Mutating a nanobody against a molybdopterin synthase sulfur carrier subunit

The starting design is a 126-residue nanobody (VHH) that sits against strands and a helix of its target, the molybdopterin synthase sulfur carrier subunit from Nesterenkonia. Every structure and binding change described here is computed from modelled interfaces, and none is measured.

Target sequence: MSEHETRAVTVRLYAAAAEAAGTHELTVAVDQHPLPLTQLLEELSGRSRELARVCGQSSCLVNGTRTRAEAGTVRPGDIVDVLPPFAGG

Starting nanobody sequence: EVQLLESGGGLVQAGDSLRLSCAASGRTISNYVMGWFRQAPGKEREFVAAIGSIDGSTYYADSVKGRFTISRDNAKNTVYLQMNSLKPEDTAIYYCAADRFEIPTGRYTDSSFDYWGQGTQVTVSS

Predicted structure:
């Protein structure tokens, strides 16, 4: 079992969020206490103005379950998907 | 906020070894990915190495792989870069960097890191 699952949250970024971040996946080390989803999104948003805009318009899944930022928490081993609204090609 | 201070730079001969240190303050680095970048005169700053906080995964630029080793000591809040078999092309200002988010592919750029030190000069004479 990897140490990632005991200490880390995985963040998957899609479409405009991936473009803004320059990658499709990030991981972040967290303490054993649950981390509020709003705090995770604020940390992501603080990295650039474009990522802040995209994250503010995005839906989040925590372990595949649609989760409102103000209601969610994340724990080590969790996977968060950041899903911007669709934009046609 | 994380503050980073590099040390250990200097003038050495080709083939020598040198160890750089990066002391962090303000916050513990136990949850931060730590990295080293370098910038030679007239060139863009380039990635050298990174070490993750979660499982200690390490990543290296091809130009330094096998010669440089990144390590961390969380108890001392310090990250190191051991540089062996130094070459004149390793001459640069070396910067320590830190960020909360790791990139699993290891494809870091200078825009991947939030916090930066002021750099330490390494000069390798032939």
């Amino acid at each position: 079992m990897s140490e990632h699952e005991t200490r880390a949250v995985t963040v998957r970024l899609y479409a405009a969020a991936a473009e803004a971040a320059g990658t499709h996946e990030l991981t972040v080390a967290v303490d054993q206490h649950p981390l509020p989803l709003t705090q995770l999104l604020e940390e992501l948003s603080g990295r650039s103005r474009e990522l802040a805009r995209v994250c503010g318009q995005s839906s989040c899944l925590v372990n595949g379950t649609r989760t409102r930022a103000e209601a969610g928490t994340v724990r080590p081993g969790d996977i968060v998907d950041v899903l911007p609204p669709f934009a046609g090609g | 906020e994380v503050q980073l201070l590099e040390s250990g730079g200097g003038l050495v001969q080709a083939g020598d070894s040198l160890r750089l240190s990066c002391a962090a303050s303000g916050r513990t680095i136990s949850n931060y990915v730590m990295g080293w970048f370098r910038q030679a005169p007239g060139k863009e700053r380039e990635f050298v190495a990174a070490i993750g906080s979660i499982d200690g995964s390490t990543y290296y630029a091809d130009s330094v792989k096998g010669r440089f080793t990144i390590s961390r000591d969380n108890a001392k809040n310090t990250v190191y870069l051991q540089m062996n078999s130094l070459k004149p092309e390793d001459t640069a200002i070396y910067y320590c960097a830190a960020d909360r988010f790791e990139i699993p592919t290891g494809r870091y750029t200078d825009s991947s890191f939030d916090y930066w030190g002021q750099g330490t000069q390494v000069t390798v004479s032939s």

Residues are numbered sequentially along each chain, without an antibody numbering scheme. In the binder's CDR3, Phe101 lies among the target's Leu26, Val28, Leu40, Glu43, Leu44 and Arg47. Beside it, Asp99 forms a salt bridge with target Arg47, and Arg100 forms one with Glu43 while hydrogen bonding to the backbone of Ala29. The binder's Glu102 pairs backbone to backbone with target Thr27, and Pro104 rests against Glu25.

In CDR1, Asn31 hydrogen bonds to target Arg7 and Asp31 and touches Ala29. In CDR2, the backbone of Ser53 bonds to target Arg7, and Ile54 leans on His4, Ala8 and Ala29. Each mutant is built from the current lead and compared with it, beginning with this design. All mutations are in the binder.

1. Phe101 to Asp replaces the aromatic ring lying between the target's strand residues Leu26 and Val28 and its helix residues Leu40, Glu43, Leu44 and Arg47. The substitution is predicted to reduce affinity for the target sharply, and the starting design stays the lead. The mutant has no reliable modelled placement, so its contacts are unknown. A short, charged side chain probably cannot fill this largely hydrophobic pocket, and burying it would mean stripping away its water.

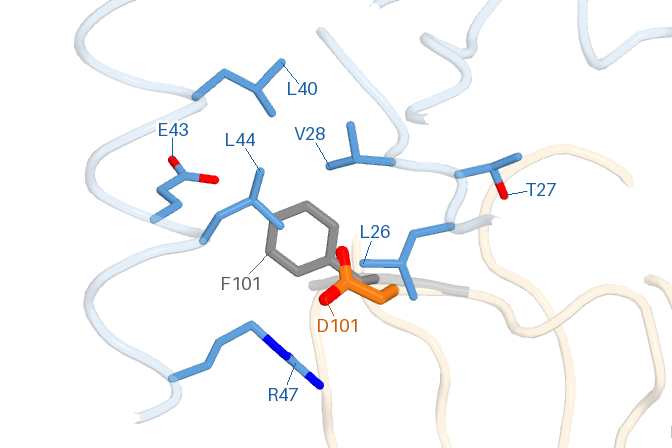
Phe101 to Asp, overlaid on the starting pose near target Leu26, Val28, Leu40, Glu43, Leu44 and Arg47, with the old side chain gray, the new one orange and target residues blue. These views use one predicted model apiece and draw its polar contacts as dashes; some don't hold up in repeat predictions, and the text doesn't count them.

2. Glu102 to Leu and Ser112 to Tyr both fall in CDR3, where Glu102 pairs with the backbone of target Thr27 and Ser112 only grazes Arg47. Together they render the binder much less sticky in the prediction, and neither is kept. No trustworthy pose emerges. Leucine could in principle make the same backbone bond, so the old contacts do not explain the loss. A disturbed loop shape or crowding by the tyrosine is possible, but the two effects cannot be separated.

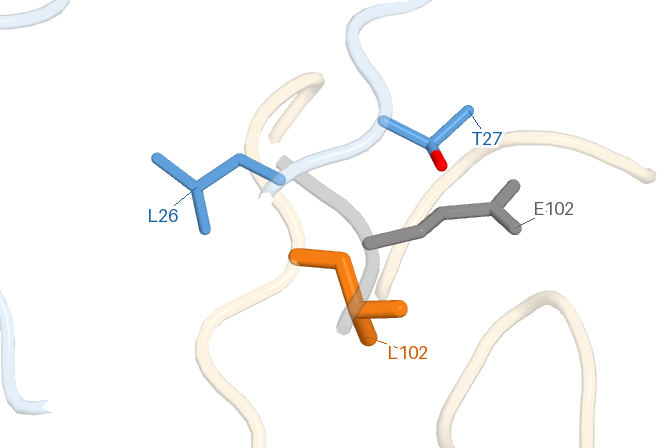
Glu102 to Leu, with target Leu26 and Thr27.

3. Thr109 to Ser removes a methyl group from a CDR3 residue that has no lasting contact with the target. Relative to the current lead, predicted affinity is about the same, and Thr109 stays. The serine also remains clear of the target, which may be why this conservative change matters little. Elsewhere, the backbone of binder Ser30 gains a hydrogen bond to target Arg7, with no evident benefit.

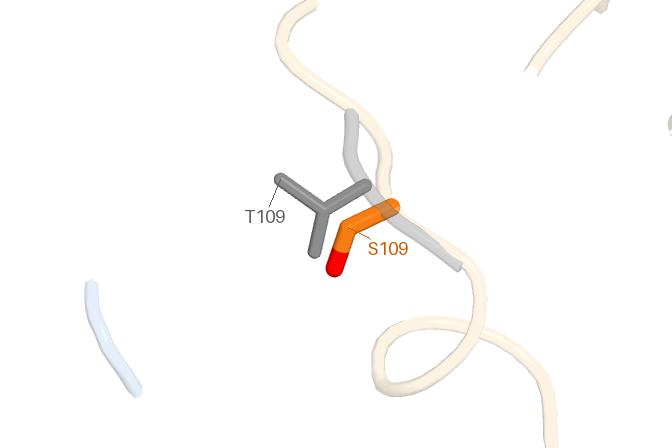
Thr109 to Ser, with no target residue near enough to draw.

4. Gly56 to Asp and Ser57 to Arg put opposite charges side by side in CDR2, at positions that do not steadily touch the target. The double substitution is predicted to enhance affinity, and this mutant becomes the current lead. Neither new side chain engages the target. The bond from binder Ser30 to target Arg7 appears again, but it brought no gain in the previous mutant, so the contacts leave this result unexplained. The pair might steady CDR2, though neither mutation can be credited alone.

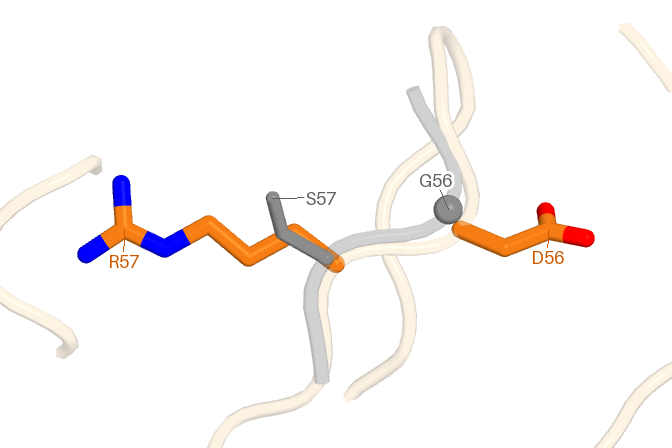
Gly56 to Asp and Ser57 to Arg, with no target residue near enough to draw.

5. Thr105 to Ser and Asp110 to Glu are conservative changes at CDR3 positions with no consistent target contact. They make the binder stickier in the model, and both are carried into the new lead. Ser105 now brushes Thr23 in a target loop, while Glu110 stays out of contact. The smaller residue at 105 may let CDR3 settle closer, but the contact is faint and the glutamate could equally be responsible.

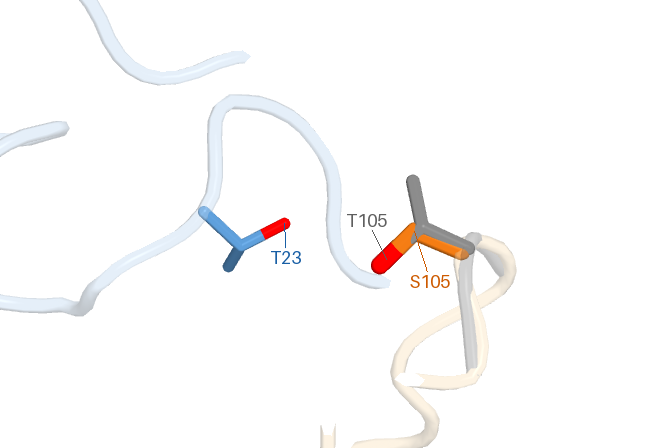
Thr105 to Ser, with target Thr23.

6. Ser105 to Arg puts a long, positive side chain where the serine lightly meets target Thr23. Predicted affinity decreases against the current lead, so Ser105 is retained. The arginine finds no steady partner, and the neighboring binder residue Ile103 loses the contact with Thr23 that it has in the lead. Binder Ile54 gains a backbone bond to target Arg7 and Arg100 presses against Glu43, but these do not compensate. The extra bulk probably shifts this stretch of CDR3 away from the target loop.

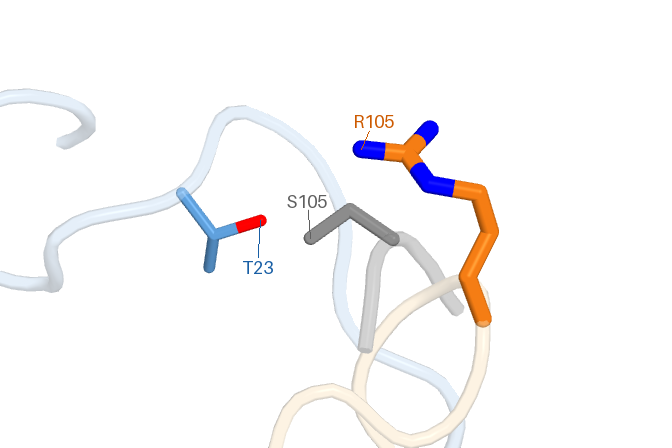
Ser105 to Arg, with target Thr23.

7. Phe101 to Pro and Ile103 to Arg change both the ring in the target's pocket and the isoleucine lying against target Thr23 and Leu26. These substitutions are expected to reduce affinity greatly, and the lead is unchanged. The model cannot place the mutant with any certainty. Proline would leave much of the pocket empty and constrain the backbone, while arginine would bring charge to a nonpolar contact. Either could account for the loss.

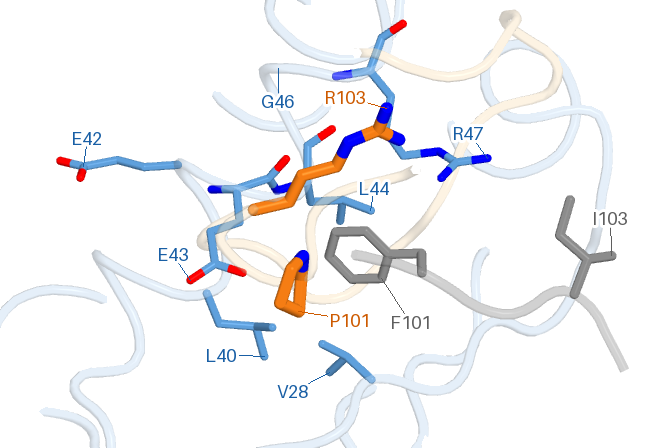
Phe101 to Pro and Ile103 to Arg, overlaid on the lead's pose near target Val28, Leu40, Glu43, Leu44 and Arg47.

8. Asp99 to Pro replaces the salt bridge partner of target Arg47, and Phe101 to Trp enlarges the ring in the adjoining pocket. The pair leaves the binder far less sticky by prediction and is dropped. Here too the binding pose is unresolved. Proline cannot pair with the arginine, and tryptophan may be too large for the pocket, but this mutant does not show whether tryptophan alone would be tolerated.

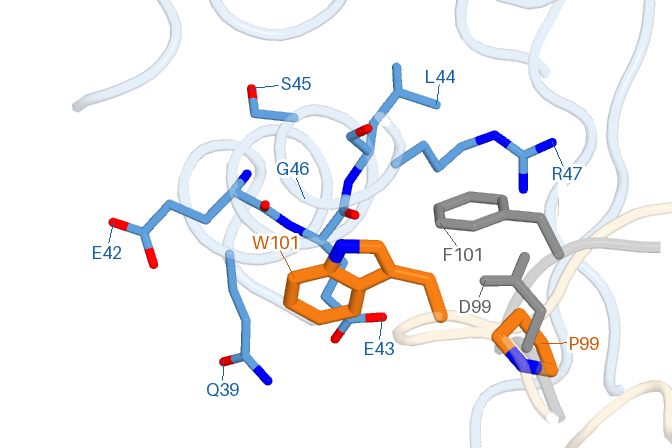
Asp99 to Pro and Phe101 to Trp, overlaid on the lead's pose near target Glu43, Leu44, Gly46 and Arg47.

9. Arg100 to His shortens a side chain that, in the current lead, lies against target Val28, bonds to the Ala29 backbone and forms a salt bridge with Glu43. Computed affinity falls relative to the lead, and Arg100 stays. Histidine makes a hydrogen bond to Glu43 but loses the contacts with Val28 and Ala29. Being shorter and mostly uncharged, it seems unable to link the target's strand and helix as arginine does.

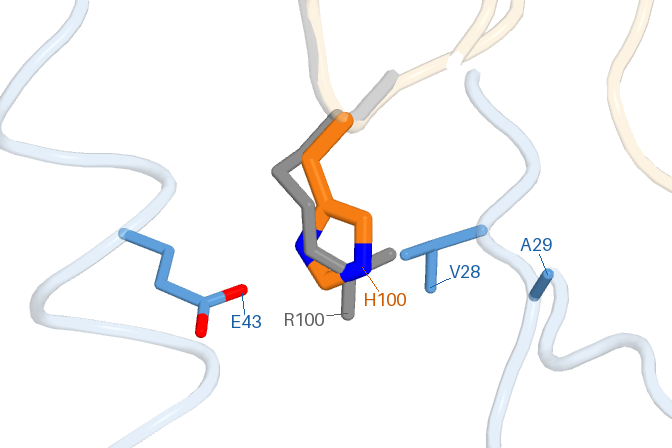
Arg100 to His, with target Val28, Ala29 and Glu43.

10. Asp114 to Leu exchanges a charge for a hydrophobic side chain near the end of CDR3, where the aspartate has no stable target contact. The substitution is predicted to enhance affinity, and Leu114 joins the lead. The leucine just reaches Gly46 on the target helix. So light a touch is an incomplete explanation, and removing a negative charge or altering the base of the loop may also contribute.

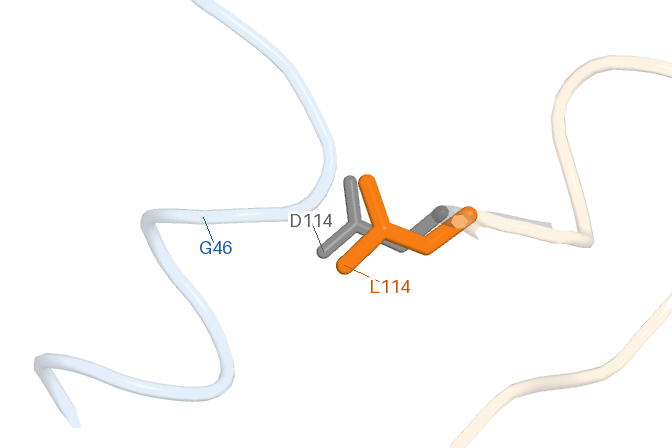
Asp114 to Leu, with target Gly46.

11. Ser53 to Ala and Ser111 to Gly trim a CDR2 residue whose backbone bonds to target Arg7 and a CDR3 residue with no regular contact. The modelled binder is about as sticky as before, and the lead stands. Ala53 keeps the bond to Arg7, and Gly111 skims target Arg47. Since the bond at 53 comes from the main chain, the serine hydroxyl appears dispensable, although offsetting effects of the two mutations cannot be excluded.

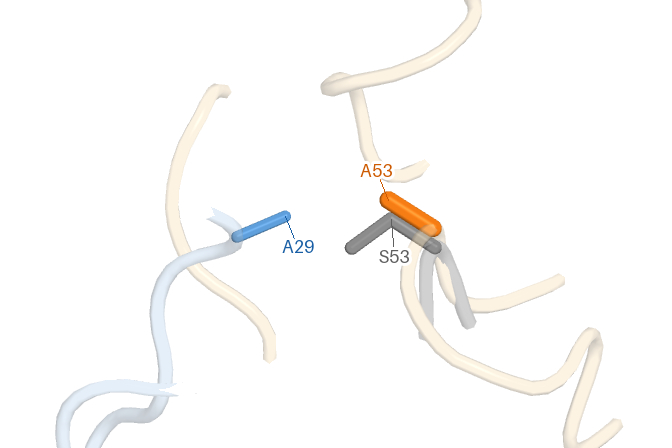
Ser53 to Ala, with target Ala29.

12. Ser53 to Glu lengthens and charges that same CDR2 residue, while Pro104 to Val replaces the proline resting on target Glu25 and Leu26. Predicted affinity decreases compared with the current lead, and neither mutation is adopted. Glu53 keeps the backbone bond to Arg7, lies against target Val28 and Ala29, and bonds to the Ala29 backbone. Val104 preserves the proline's contacts and adds a backbone bond with Glu25, using an amide hydrogen that proline lacks. The added contacts do not explain the decline, but they may carry a cost in burying the glutamate or loosening the loop.

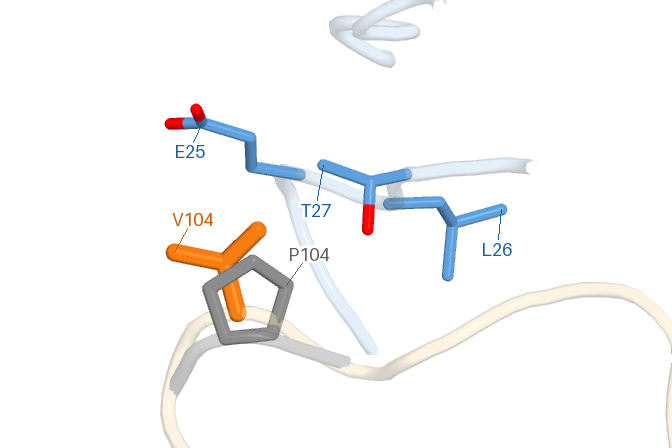
Pro104 to Val, with target Glu25, Leu26 and Thr27.

13. Arg100 to Ile replaces the link to target Val28, Ala29 and Glu43, and Phe101 to Tyr adds a hydroxyl to the ring in the pocket. The combination is predicted to reduce affinity severely and is not carried forward. Ile100 touches Val28 and Glu43 but makes neither the salt bridge nor the Ala29 bond. Tyr101 keeps the pocket contacts and bonds to the backbone of target Leu40. Elsewhere, binder Ser112 gains a backbone bond to target Arg47, and Asn31 loses its bond to Arg7. The missing arginine is a plausible cause, given the histidine result, but the tyrosine may share the blame.

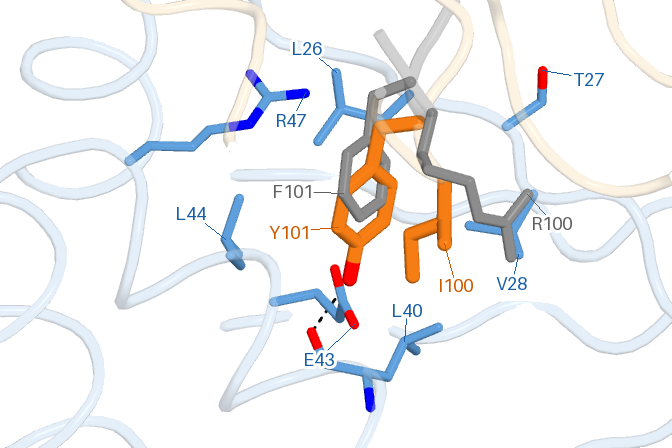
Arg100 to Ile and Phe101 to Tyr, with target Leu26, Val28, Leu40, Glu43, Leu44 and Arg47.

14. Ser53 to Glu now comes alone, at the position whose backbone bonds to target Arg7. It renders the binder much less sticky in the model, so Ser53 remains. The glutamate contacts target Ala29 and bonds to its backbone, but the bond to Arg7 is gone. With serine and alanine both accommodated, this site seems to suit a small, uncharged residue. The milder loss in mutant 12 suggests that Val104 partly offset the glutamate, though valine is untested alone.

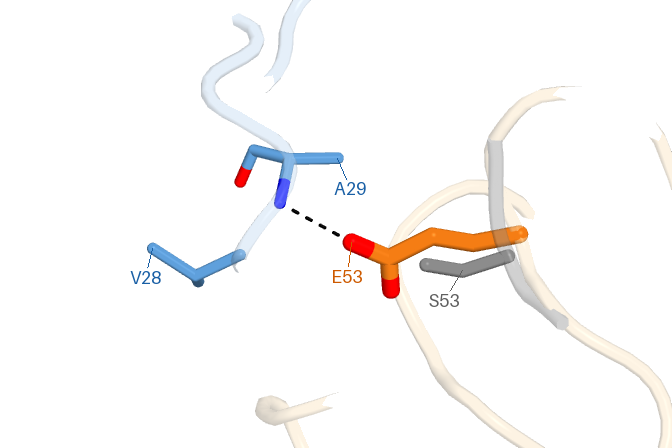
Ser53 to Glu, with target Val28 and Ala29.

15. Arg100 to Ser leaves a small polar group in place of the side chain spanning target Val28, Ala29 and Glu43. With the current lead as reference, predicted affinity drops steeply, and the mutation is discarded. Serine makes only glancing contact with target Thr27, Val28 and Glu43. Histidine, which still bonds to Glu43, costs less, suggesting that this position needs both reach and a polar partner for the glutamate.

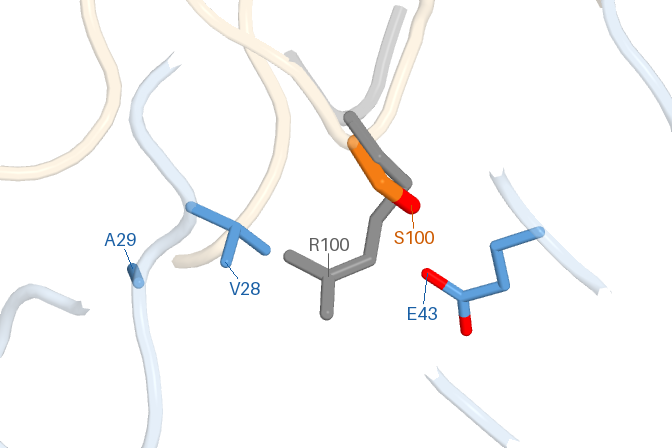
Arg100 to Ser, with target Val28, Ala29 and Glu43.

16. Phe101 to Tyr and Glu102 to Ile change the pocket residue and its neighbor, which pairs with the backbone of target Thr27. The substitutions are predicted to reduce affinity by a wide margin, and the lead holds. Tyr101 again bonds to the Leu40 backbone but no longer lies snugly against that residue. Ile102 keeps the backbone pairing and adds contact with Thr27. Binder Arg100 presses against target Glu43, while Ile103 loses Thr23 and Pro104 loses Leu26. The loop appears to have shifted, perhaps to accommodate the hydroxyl or the branched isoleucine, and neither can be singled out.

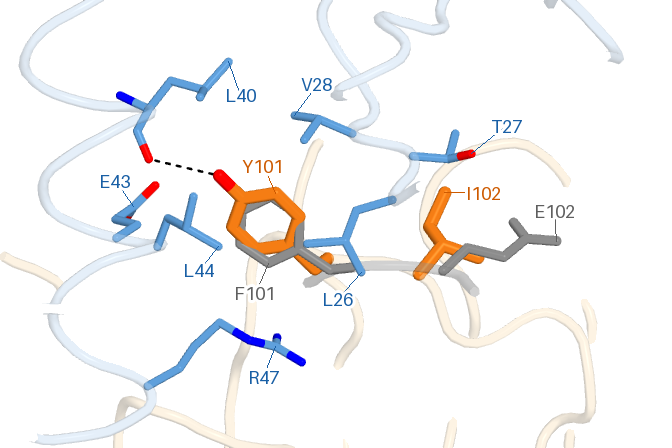
Phe101 to Tyr and Glu102 to Ile, with target Leu26, Thr27, Val28, Leu40, Glu43, Leu44 and Arg47.

The best design overall is mutant 10, which carries Gly56 to Asp, Ser57 to Arg, Thr105 to Ser, Asp110 to Glu and Asp114 to Leu. It is predicted to bind far more strongly than the starting design, and its interface is modelled with confidence.

Final sequence: EVQLLESGGGLVQAGDSLRLSCAASGRTISNYVMGWFRQAPGKEREFVAAIGSIDDRTYYADSVKGRFTISRDNAKNTVYLQMNSLKPEDTAIYYCAADRFEIPSGRYTESSFLYWGQGTQVTVSS

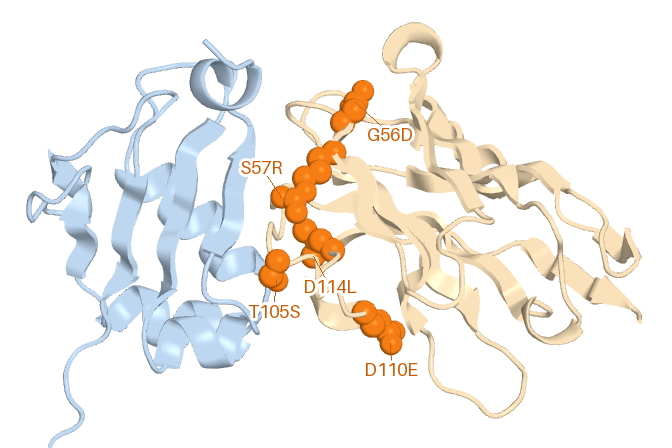
The final complex, with the target pale blue, the binder pale orange and side chains that differ from the start as orange spheres.

The predictions favor a binder that keeps its CDR3 core. Phenylalanine at 101 fills the pocket lined by target Leu26, Val28, Leu40 and Leu44. Every mutant that replaces it fares far worse, although only aspartate is tested alone. Arginine at 100 supplies the length and charge to join target Glu43 and the Ala29 backbone. Around these, the favored design retains an acidic residue at 99 for target Arg47, backbone pairing from Glu102 to Thr27, and nonpolar Ile103 and Pro104 along Thr23, Glu25 and Leu26. Those positions change only in double mutants, so their individual needs are less certain.

In the other loops, the predictions favor a small residue at 53, with its backbone bonded to target Arg7, alongside the unchanged contacts of binder Asn31 and Ile54. They argue against aspartate in the pocket, shorter side chains at 100, glutamate at 53 and arginine at 105, and an added hydrogen bond is no assurance of improvement. All the predicted gains come from positions with little or no target contact, and only Leu114 is shown to help by itself.